# Designing a Nanobody Against a Pedobacter Histidine Phosphatase Family Protein

The surface our nanobody covers is made mostly of loops, with a few helical residues alongside, and it mixes aromatic rings and a proline with acidic, basic and polar side chains. It belongs to a histidine phosphatase family protein from Pedobacter, and the sequence shown may be just one domain.

Target: MKKLLFFLGCFLVLQQAFAQHSTTVYIVRHAEKQTQDKKNQDPSLNELGKQRAEDLKTYLAKEKIGHIFTTPYKRNQETAAPLAKHLDLGIEFYEAHDTAFLAKRVKQELVGKRILVVGHSNTVIKIAEALGAKLSLKELQEEDYDFIIQLKIKGDKVKSQIKHFGKVHHSSSI

Starting nanobody: QVQLQESGGGLVQAGGSLRLSCAASGSDLSGYFMGWYRQAPGKQREFVAISYLDTAFYAGSVKGRFTISRDNAKNTVYLQMNSLEPEDTAVYYCNVQNELGGYWGQGTQVTVSA

Folding the sequences together gives this model.
């Protein structure tokens, strides 16, 4: 009896180690926005941005995304909306400037999950760094819309890649 | 710059109601998102409700029970909480945000007894 329980205990610990999965996070800026109404502080996507939201859906359609986070801005929600609809997922809101709480939620509550985060030009690098990425870039520029940052997190180790999706739209210098 | 003060928390029995208020001092907040987040013991802070102009969004767990509203003359946002459940027990935080920054209140405790 005691030897059998000991072997079962060791077997369960070994199974838990083999079942450990990496957490995958994709981080993008909101897509291109309307700019014609300077009084509108929450503009929707423009036509380029609508296409980029569809391109994001296509890019991530097979990645088994299980959680989508945006800020409450229309442009952020609309960037995620094609993928959210395609996967029948709700959008979870986070506060744009509180990247530490977003990172804590991901690392403590969403281990082993696959996640999309839609942020802003001044937050997407900070979100990646709060998740443990080491990037030389401090923030995206106003012309940078086609970056997608992929993080793979396993324990305290983080691998990062910066790729592009959809039609080319980023600053040509540097 | 912007200072936020929550009020209206307290102890209530399940099925009861509370109304939270958040008074903001400072500048005109009509261009800001104003809303509520909450943090239950041992959990991360989560979204509850947010108001912008004539649009409101709610977390699924509170939709149909909670109503957010604003009084721009008093620079105040309200959260009417009906049909309260023990799972609604949390510190409720007022949040005001735009593209430049976000502001948080101190929080108000809501406790729902079975």
């Amino acid at each position: 009896m005691k030897k059998l329980l000991f072997f079962l205990g060791c077997f369960l610990v070994l199974q838990q180690a083999f079942a450990q999965h990496s957490t995958t996070v994709y981080i993008v800026r909101h897509a291109e926005k309307q700019t014609q109404d300077k009084k509108n502080q929450d503009p929707s996507l423009n036509e380029l941005g609508k296409q980029r939201a569809e391109d994001l859906k296509t890019y991530l359609a097979k990645e088994k995304i299980g959680h989508i986070f945006t800020t409450p801005y229309k442009r952020n929600q609309e960037t995620a909306a094609p993928l959210a609809k395609h996967l029948d997922l709700g959008i979870e809101f986070y506060e744009a400037h509180d990247t530490a709480f977003l990172a804590k939620r991901v690392k403590q509550e969403l281990v082993g999950k696959r996640i999309l985060v839609v942020g802003h030009s001044n937050t997407v690098i900070k979100i990646a760094e709060a998740l443990g990425a080491k990037l030389s870039l401090k923030e995206l520029q106003e012309e940078d819309y086609d970056f997608i940052i992929q993080l793979k997190i396993k324990g305290d180790k983080v691998k990062s890649q910066i790729k592009h999706f959809g039609k080319v739209h980023h600053s040509s210098s540097i | 710059q912007v200072q936020l003060q929550e009020s209206g928390g307290g102890l209530v029995q399940a099925g009861g109601s509370l109304r939270l208020s958040c008074a903001a001092s400072g500048s005109d907040l009509s261009g800001y998102f104003m809303g509520w987040y909450r943090q239950a013991p041992g959990k991360q802070r989560e979204f509850v409700a947010i108001s912008y102009l004539d649009t409101a969004f709610y977390a699924g767990s509170v939709k149909g029970r909670f109503t957010i509203s604003r009084d721009n003359a008093k620079n105040t946002v309200y959260l009417q909480m009906n049909s309260l459940e023990p799972e609604d027990t949390a510190v409720y935080y007022c949040n005001v945000q735009n593209e430049l920054g976000g502001y948080w209140g101190q929080g108000t405790q809501v406790t729902v007894s079975a």

Residues are numbered sequentially along each chain, without an antibody numbering scheme. Every structure and every effect on binding here is computed by a prediction model rather than measured.

In the starting model, the binder's CDR1 and CDR2 meet target D42, P72, Y73, Q77 and F93. CDR3 extends the interface to target R75, E95 and H97, and framework residues add further contacts. This design is the current lead as we begin.

## Step 1: F33K/Y52R/E99D

What happens if two binder rings, F33 in CDR1 and Y52 in CDR2, become positive side chains while E99 in CDR3 is shortened?

Prediction: The variant ranks far lower, and the model cannot place it reliably. In the lead, binder F33 rests against target D42, P72 and Y73, binder Y52 lies on target D42, and binder E99 forms a salt bridge with target R75. Flexible cations may be poor substitutes for flat rings even beside an acid, and aspartate has less reach than glutamate, but these effects cannot be separated.

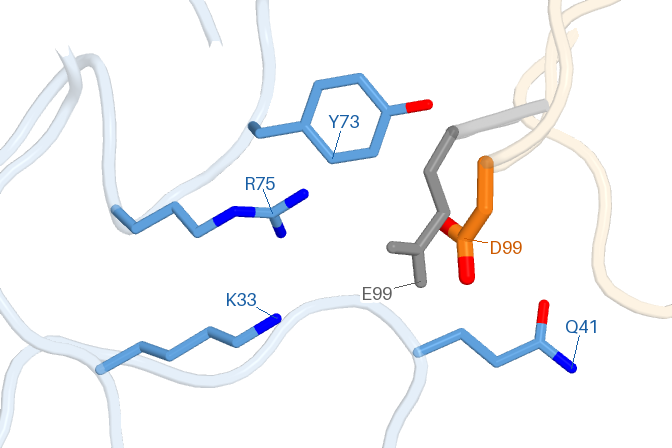
E99D laid onto the earlier design's pose, with the old side chain gray, the new one orange, and target K33, Q41, Y73 and R75 blue. In every panel, a dashed line is a polar contact in that particular model; only those that persist from model to model count as bonds in the text.

## Step 2: Y52E/G102N

What about an acid at binder position 52, together with asparagine at 102 in CDR3?

Prediction: The pair is strongly disfavored by the calculation, and no dependable binding mode emerges. Glutamate replaces the ring that lies on target D42, so repulsion between acids is plausible. Binder G102 only grazes target E95 and H97, though losing its backbone freedom could also matter.

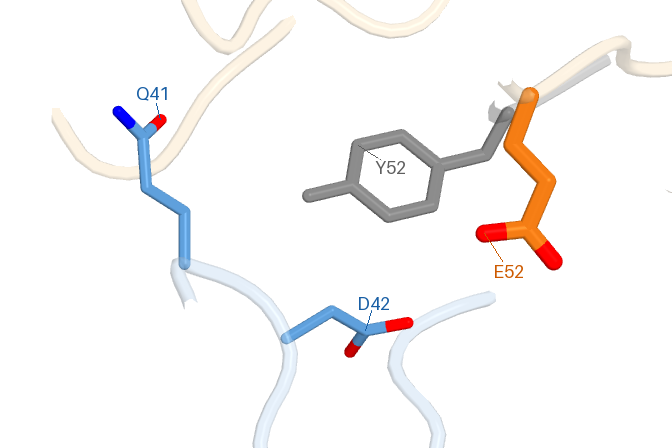
Y52E laid onto the earlier pose, beside target Q41 and D42.

## Step 3: F33E/F57L

How does the binder fare with glutamate at 33 and leucine at 57 in CDR2?

Prediction: The modelled interaction gets much weaker, leaving the binder's placement uncertain. Binder F57 normally covers target Q77 and F93, and leucine offers less flat surface. Glutamate at 33 would bring a negative charge to target P72 and Y73, close to the acidic D42. Either change could be responsible.

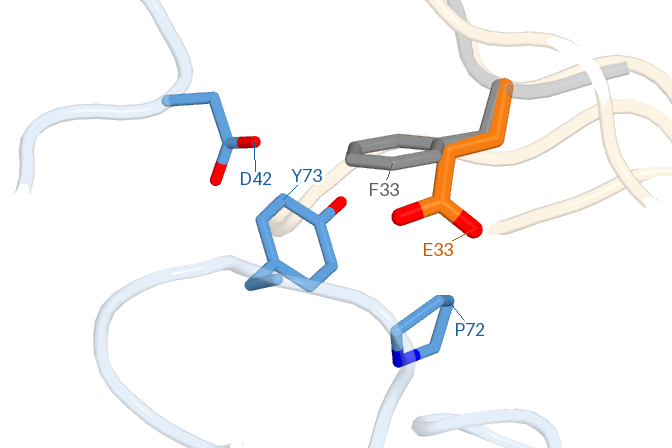
F33E laid onto the earlier pose, with target D42, P72 and Y73.

## Step 4: G101A

What does one added methyl group in CDR3 do?

Prediction: G101A is computed to be favorable, and this variant becomes the current lead. Alanine keeps glycine's backbone hydrogen bond to target H97, while a salt bridge between binder R45 and target D98 disappears. The contacts do not explain the gain, though alanine may steady the loop.

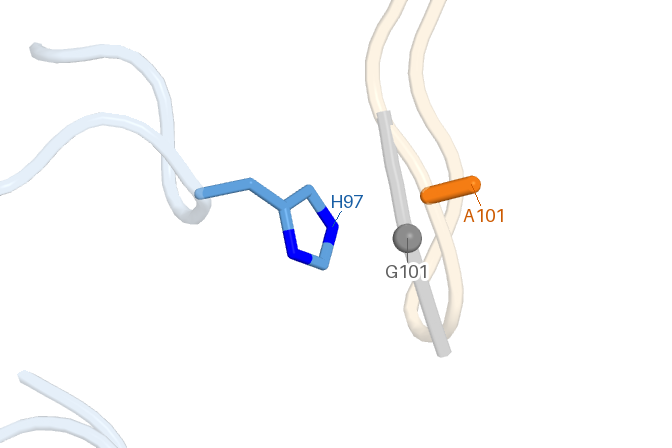
G101A beside target H97.

## Step 5: F33Y

How does a hydroxyl on the binder's ring at 33 affect things?

Prediction: F33Y ranks lower. Tyrosine retains the packing against target P72 and Y73, adds contact with target D42, and hydrogen bonds to both D42 and the P72 backbone. Polar groups must shed water to form such bonds, and that cost may outweigh the return here.

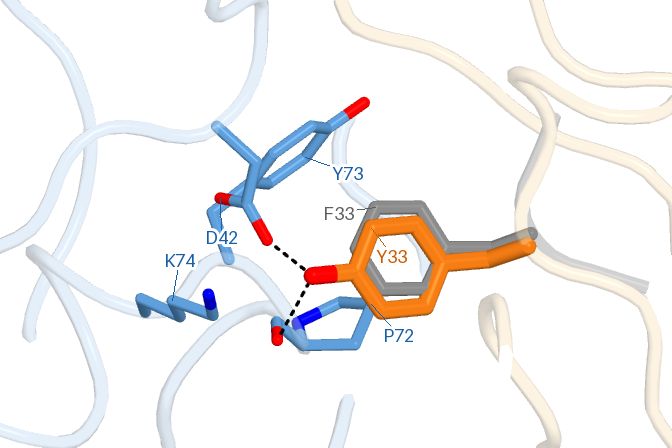
F33Y with target D42, P72, Y73 and K74.

## Step 6: F33I/N95G

What if binder position 33 takes a branched aliphatic side chain and N95 in CDR3 becomes glycine?

Prediction: This combination is far inferior by the score. Isoleucine still sits against target P72 and Y73, while glycine gives up a faint contact with target E95. Binder Y37 and Q97 gain hydrogen bonds to that glutamate, so the contacts alone do not account for the drop. A poorer fit without the ring, or a looser CDR3 base, might.

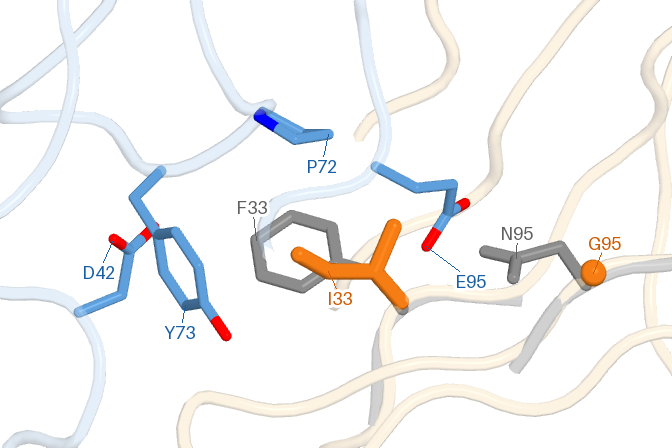
F33I/N95G with target D42, P72, Y73 and E95.

## Step 7: G31N/Y52F/F57Y

Suppose CDR1 gains an asparagine at 31, while CDR2 loses a hydroxyl at 52 and gains one at 57. What follows?

Prediction: The modelled interaction gets stronger, and all three mutations join the current lead. Binder N31, like glycine, only brushes target Q41. Binder F52 now covers target Q41 as well as D42, and binder Y57 stays on target Q77 and F93. Elsewhere, binder Q44 loses contacts with target K104 and E109, and binder N98 loses its backbone hydrogen bond to target Y73. Broader packing at 52 may help, but no single mutation can take the credit.

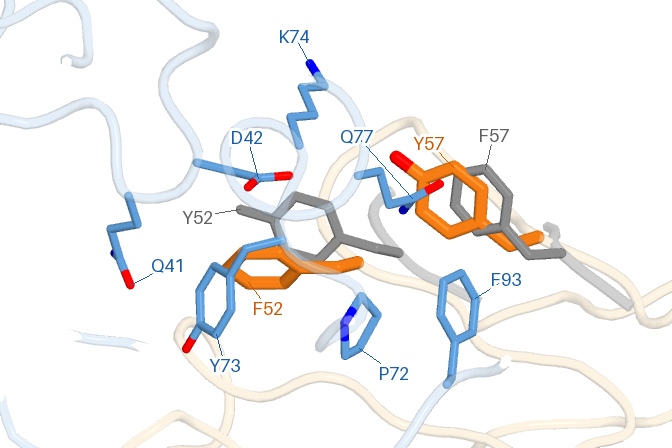
Y52F/F57Y with target residues including Q41, D42, Q77 and F93.

## Step 8: F52W/L53F/G102L

How do larger hydrophobic side chains behave at binder positions 52 and 53 in CDR2 and 102 in CDR3?

Prediction: Together they are computed to be highly unfavorable. Tryptophan keeps the contacts with target Q41 and D42, phenylalanine at 53 loses leucine's light touch on D42, and leucine at 102 presses against target E95 and H97. Covering those polar groups with hydrocarbon could be costly, as could crowding CDR2.

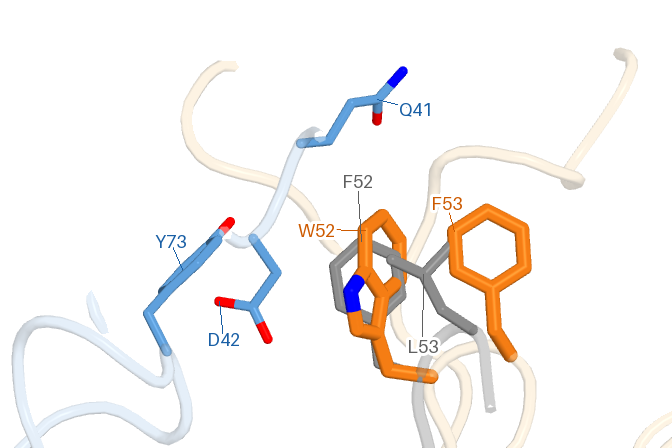
F52W/L53F with target Q41, D42 and Y73.

## Step 9: A101G

What happens when binder position 101 returns to glycine in this background?

Prediction: The reversal is disfavored by the calculation. Alanine now makes only marginal contact with target H97, and glycine skims target E95 and H97. The result agrees with step 4 and suggests an effect on loop shape or flexibility.

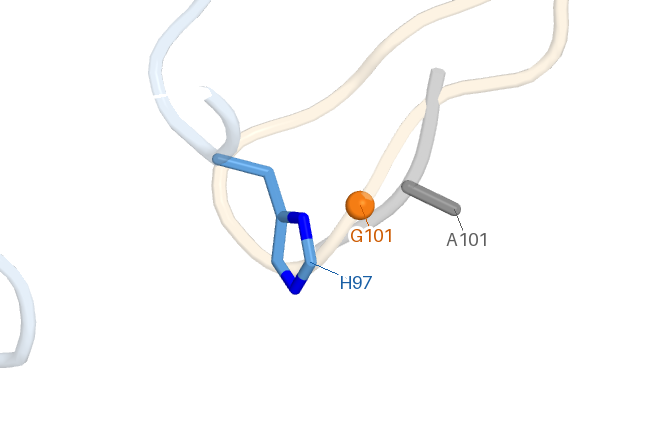
A101G beside target H97.

## Step 10: A101L

And what about leucine at the same position?

Prediction: A101L ranks about level with the current lead, so alanine stays. Leucine, too, scarcely reaches target H97. A reading that fits all three residues is that having a side chain restrains the backbone, while extra length adds little.

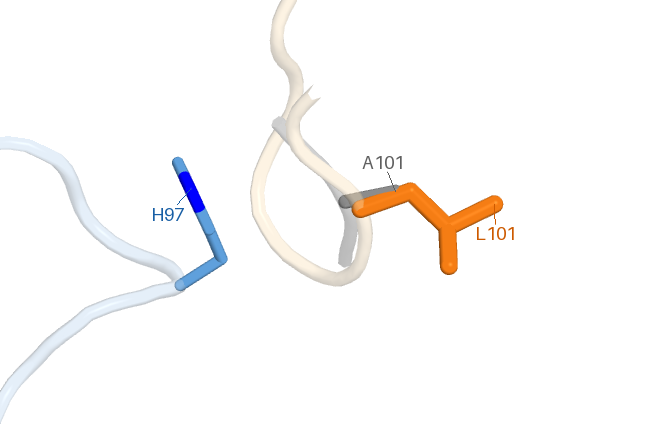
A101L beside target H97.

## Step 11: F52Y/L53G/L100G

What if tyrosine returns at binder position 52, and the leucines at 53 in CDR2 and 100 in CDR3 become glycines?

Prediction: The variant is inferior by the score. Tyrosine covers target Q41 and D42 just as phenylalanine does, and binder N98 regains its backbone hydrogen bond to target Y73. Position 53 loses its slight contact with target D42, and position 100 no longer grazes target N122. The glycines may loosen the loops, although the hydroxyl could also contribute.

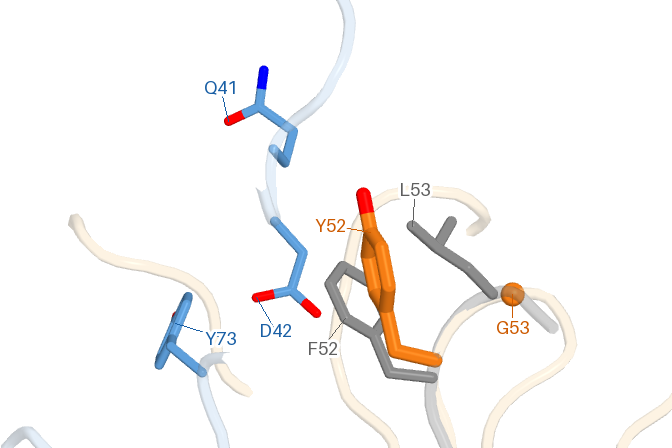
F52Y/L53G with target Q41, D42 and Y73.

## Step 12: F33V/I50D/Y103R

How does the binder respond to valine at 33, aspartate at 50 in CDR2 and arginine at 103 in CDR3?

Prediction: It ranks far lower, with no trustworthy arrangement of the complex. In the lead, binder F33 and I50 together cover target P72, Y73 and F93, whereas binder Y103 has no consistent partner on the target. Shrinking one hydrophobic side chain and charging the other probably spoils the fit to this largely nonpolar patch.

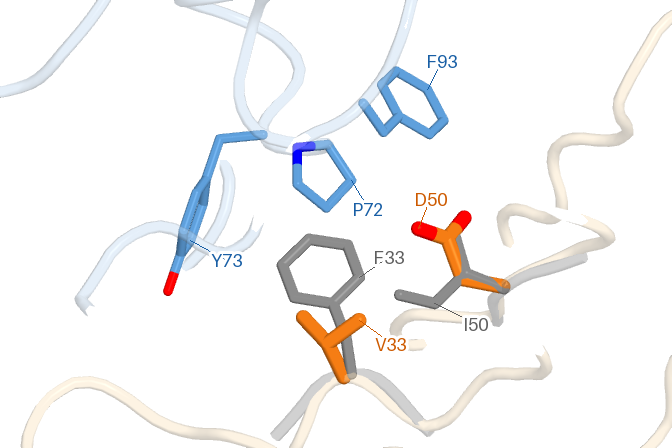
F33V/I50D laid onto the earlier pose, with target P72, Y73 and F93.

## Step 13: T55D/L100Y

What comes of an acid at binder position 55 in CDR2, paired with tyrosine at 100?

Prediction: The pair is favored by the calculation and is carried into the current lead. Threonine hardly meets target K74, but aspartate forms a salt bridge with it, despite lying near the negative charge of target D42. Tyrosine, like leucine, only skims target H97 and N122, and binder E99 loses its salt bridge to target R75. The new ion pair is a plausible source of the gain, but the two mutations are not tested apart.

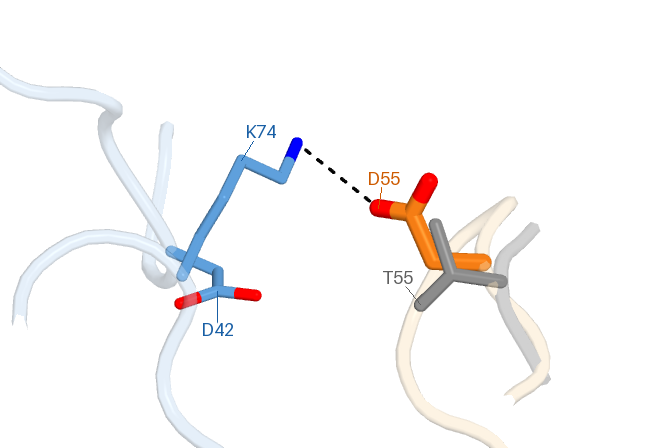
T55D with target D42 and K74.

## Step 14: L53W/Y100R

What do tryptophan at binder position 53 and arginine at 100 bring?

Prediction: The modelled interaction becomes far weaker. Binder L53 now rests against target D42, and tryptophan makes no lasting contact in its place. Arginine stays at the margin of target H97 and N122, while the salt bridge from binder E99 to target R75 returns. Lost leucine packing may contribute, though the added charge cannot be ruled out.

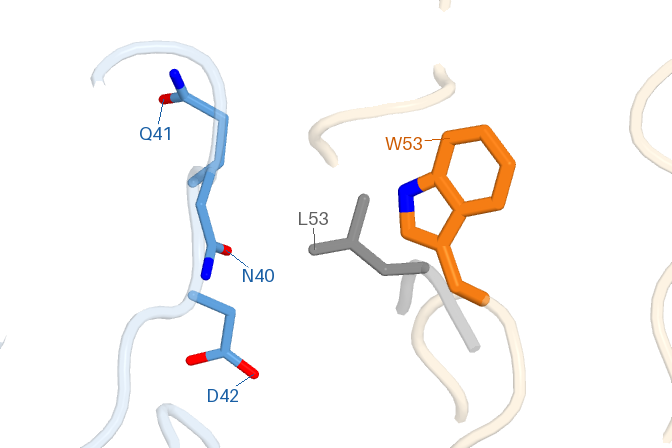
L53W with target N40, Q41 and D42.

## Step 15: D55W

How does a large aromatic side chain compare with the acid at binder position 55?

Prediction: D55W is computed to be strongly unfavorable. Tryptophan removes the clash of charges with target D42, hydrogen bonds to it and leans on target P72, while binder N31 settles against target Q41. The salt bridge to target K74 is gone, however. That pairing may be worth more than the new contacts, or the indole may be too bulky here.

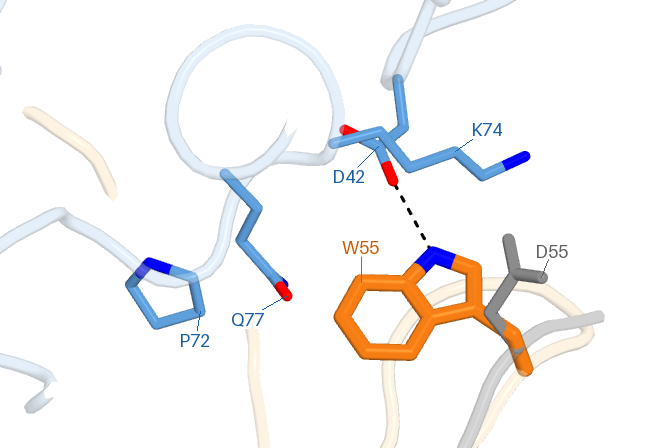
D55W with target D42, P72, K74 and Q77.

## What this target wants from a binder

The best design is the lead from step 13, carrying G31N/Y52F/T55D/F57Y/L100Y/G101A. It ranks far higher than the start, and its interface is predicted with confidence.

Final nanobody: QVQLQESGGGLVQAGGSLRLSCAASGSDLSNYFMGWYRQAPGKQREFVAISFLDDAYYAGSVKGRFTISRDNAKNTVYLQMNSLEPEDTAVYYCNVQNEYAGYWGQGTQVTVSA

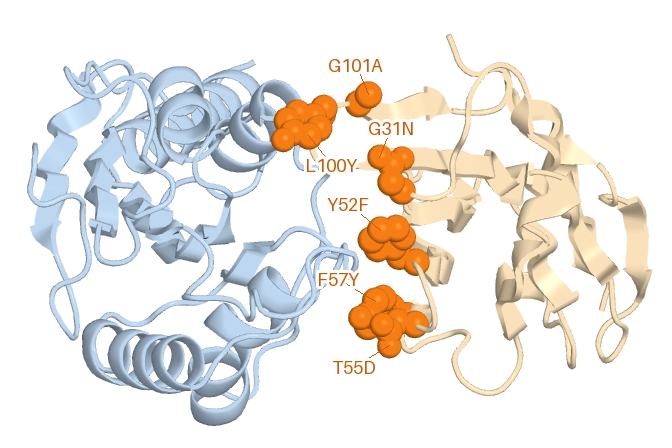
The whole final complex, with the target pale blue, the binder pale orange and the side chains that differ from the start as orange spheres.

The predictions favor a hydrophobic, largely aromatic cover for target P72, Y73 and F93, supplied by binder F33, F47, I50 and Y57. Every variant that replaces binder F33 ranks lower, although only tyrosine is tested alone. Beside this patch, the favored design places binder F52 on target Q41 and D42, binder L53 on D42, and a small acid at 55 opposite target K74.

In CDR3, the calculation prefers alanine to glycine at 101, with leucine about as good as alanine. Unchanged residues supply this loop's hydrogen bonds in the final model: binder N95 to target E95, binder E99 to target Y73 and H120, and the binder G102 backbone to target H97.

The predictions argue directly against tyrosine at binder position 33, tryptophan at 55 and glycine at 101. Less directly, because the mutations come in groups, they disfavor charges at 33, 50 and 52, large rings or glycine at 53, and added side chains at 102. On this surface, extra contacts or hydrogen bonds alone are a poor guide to stronger predicted binding.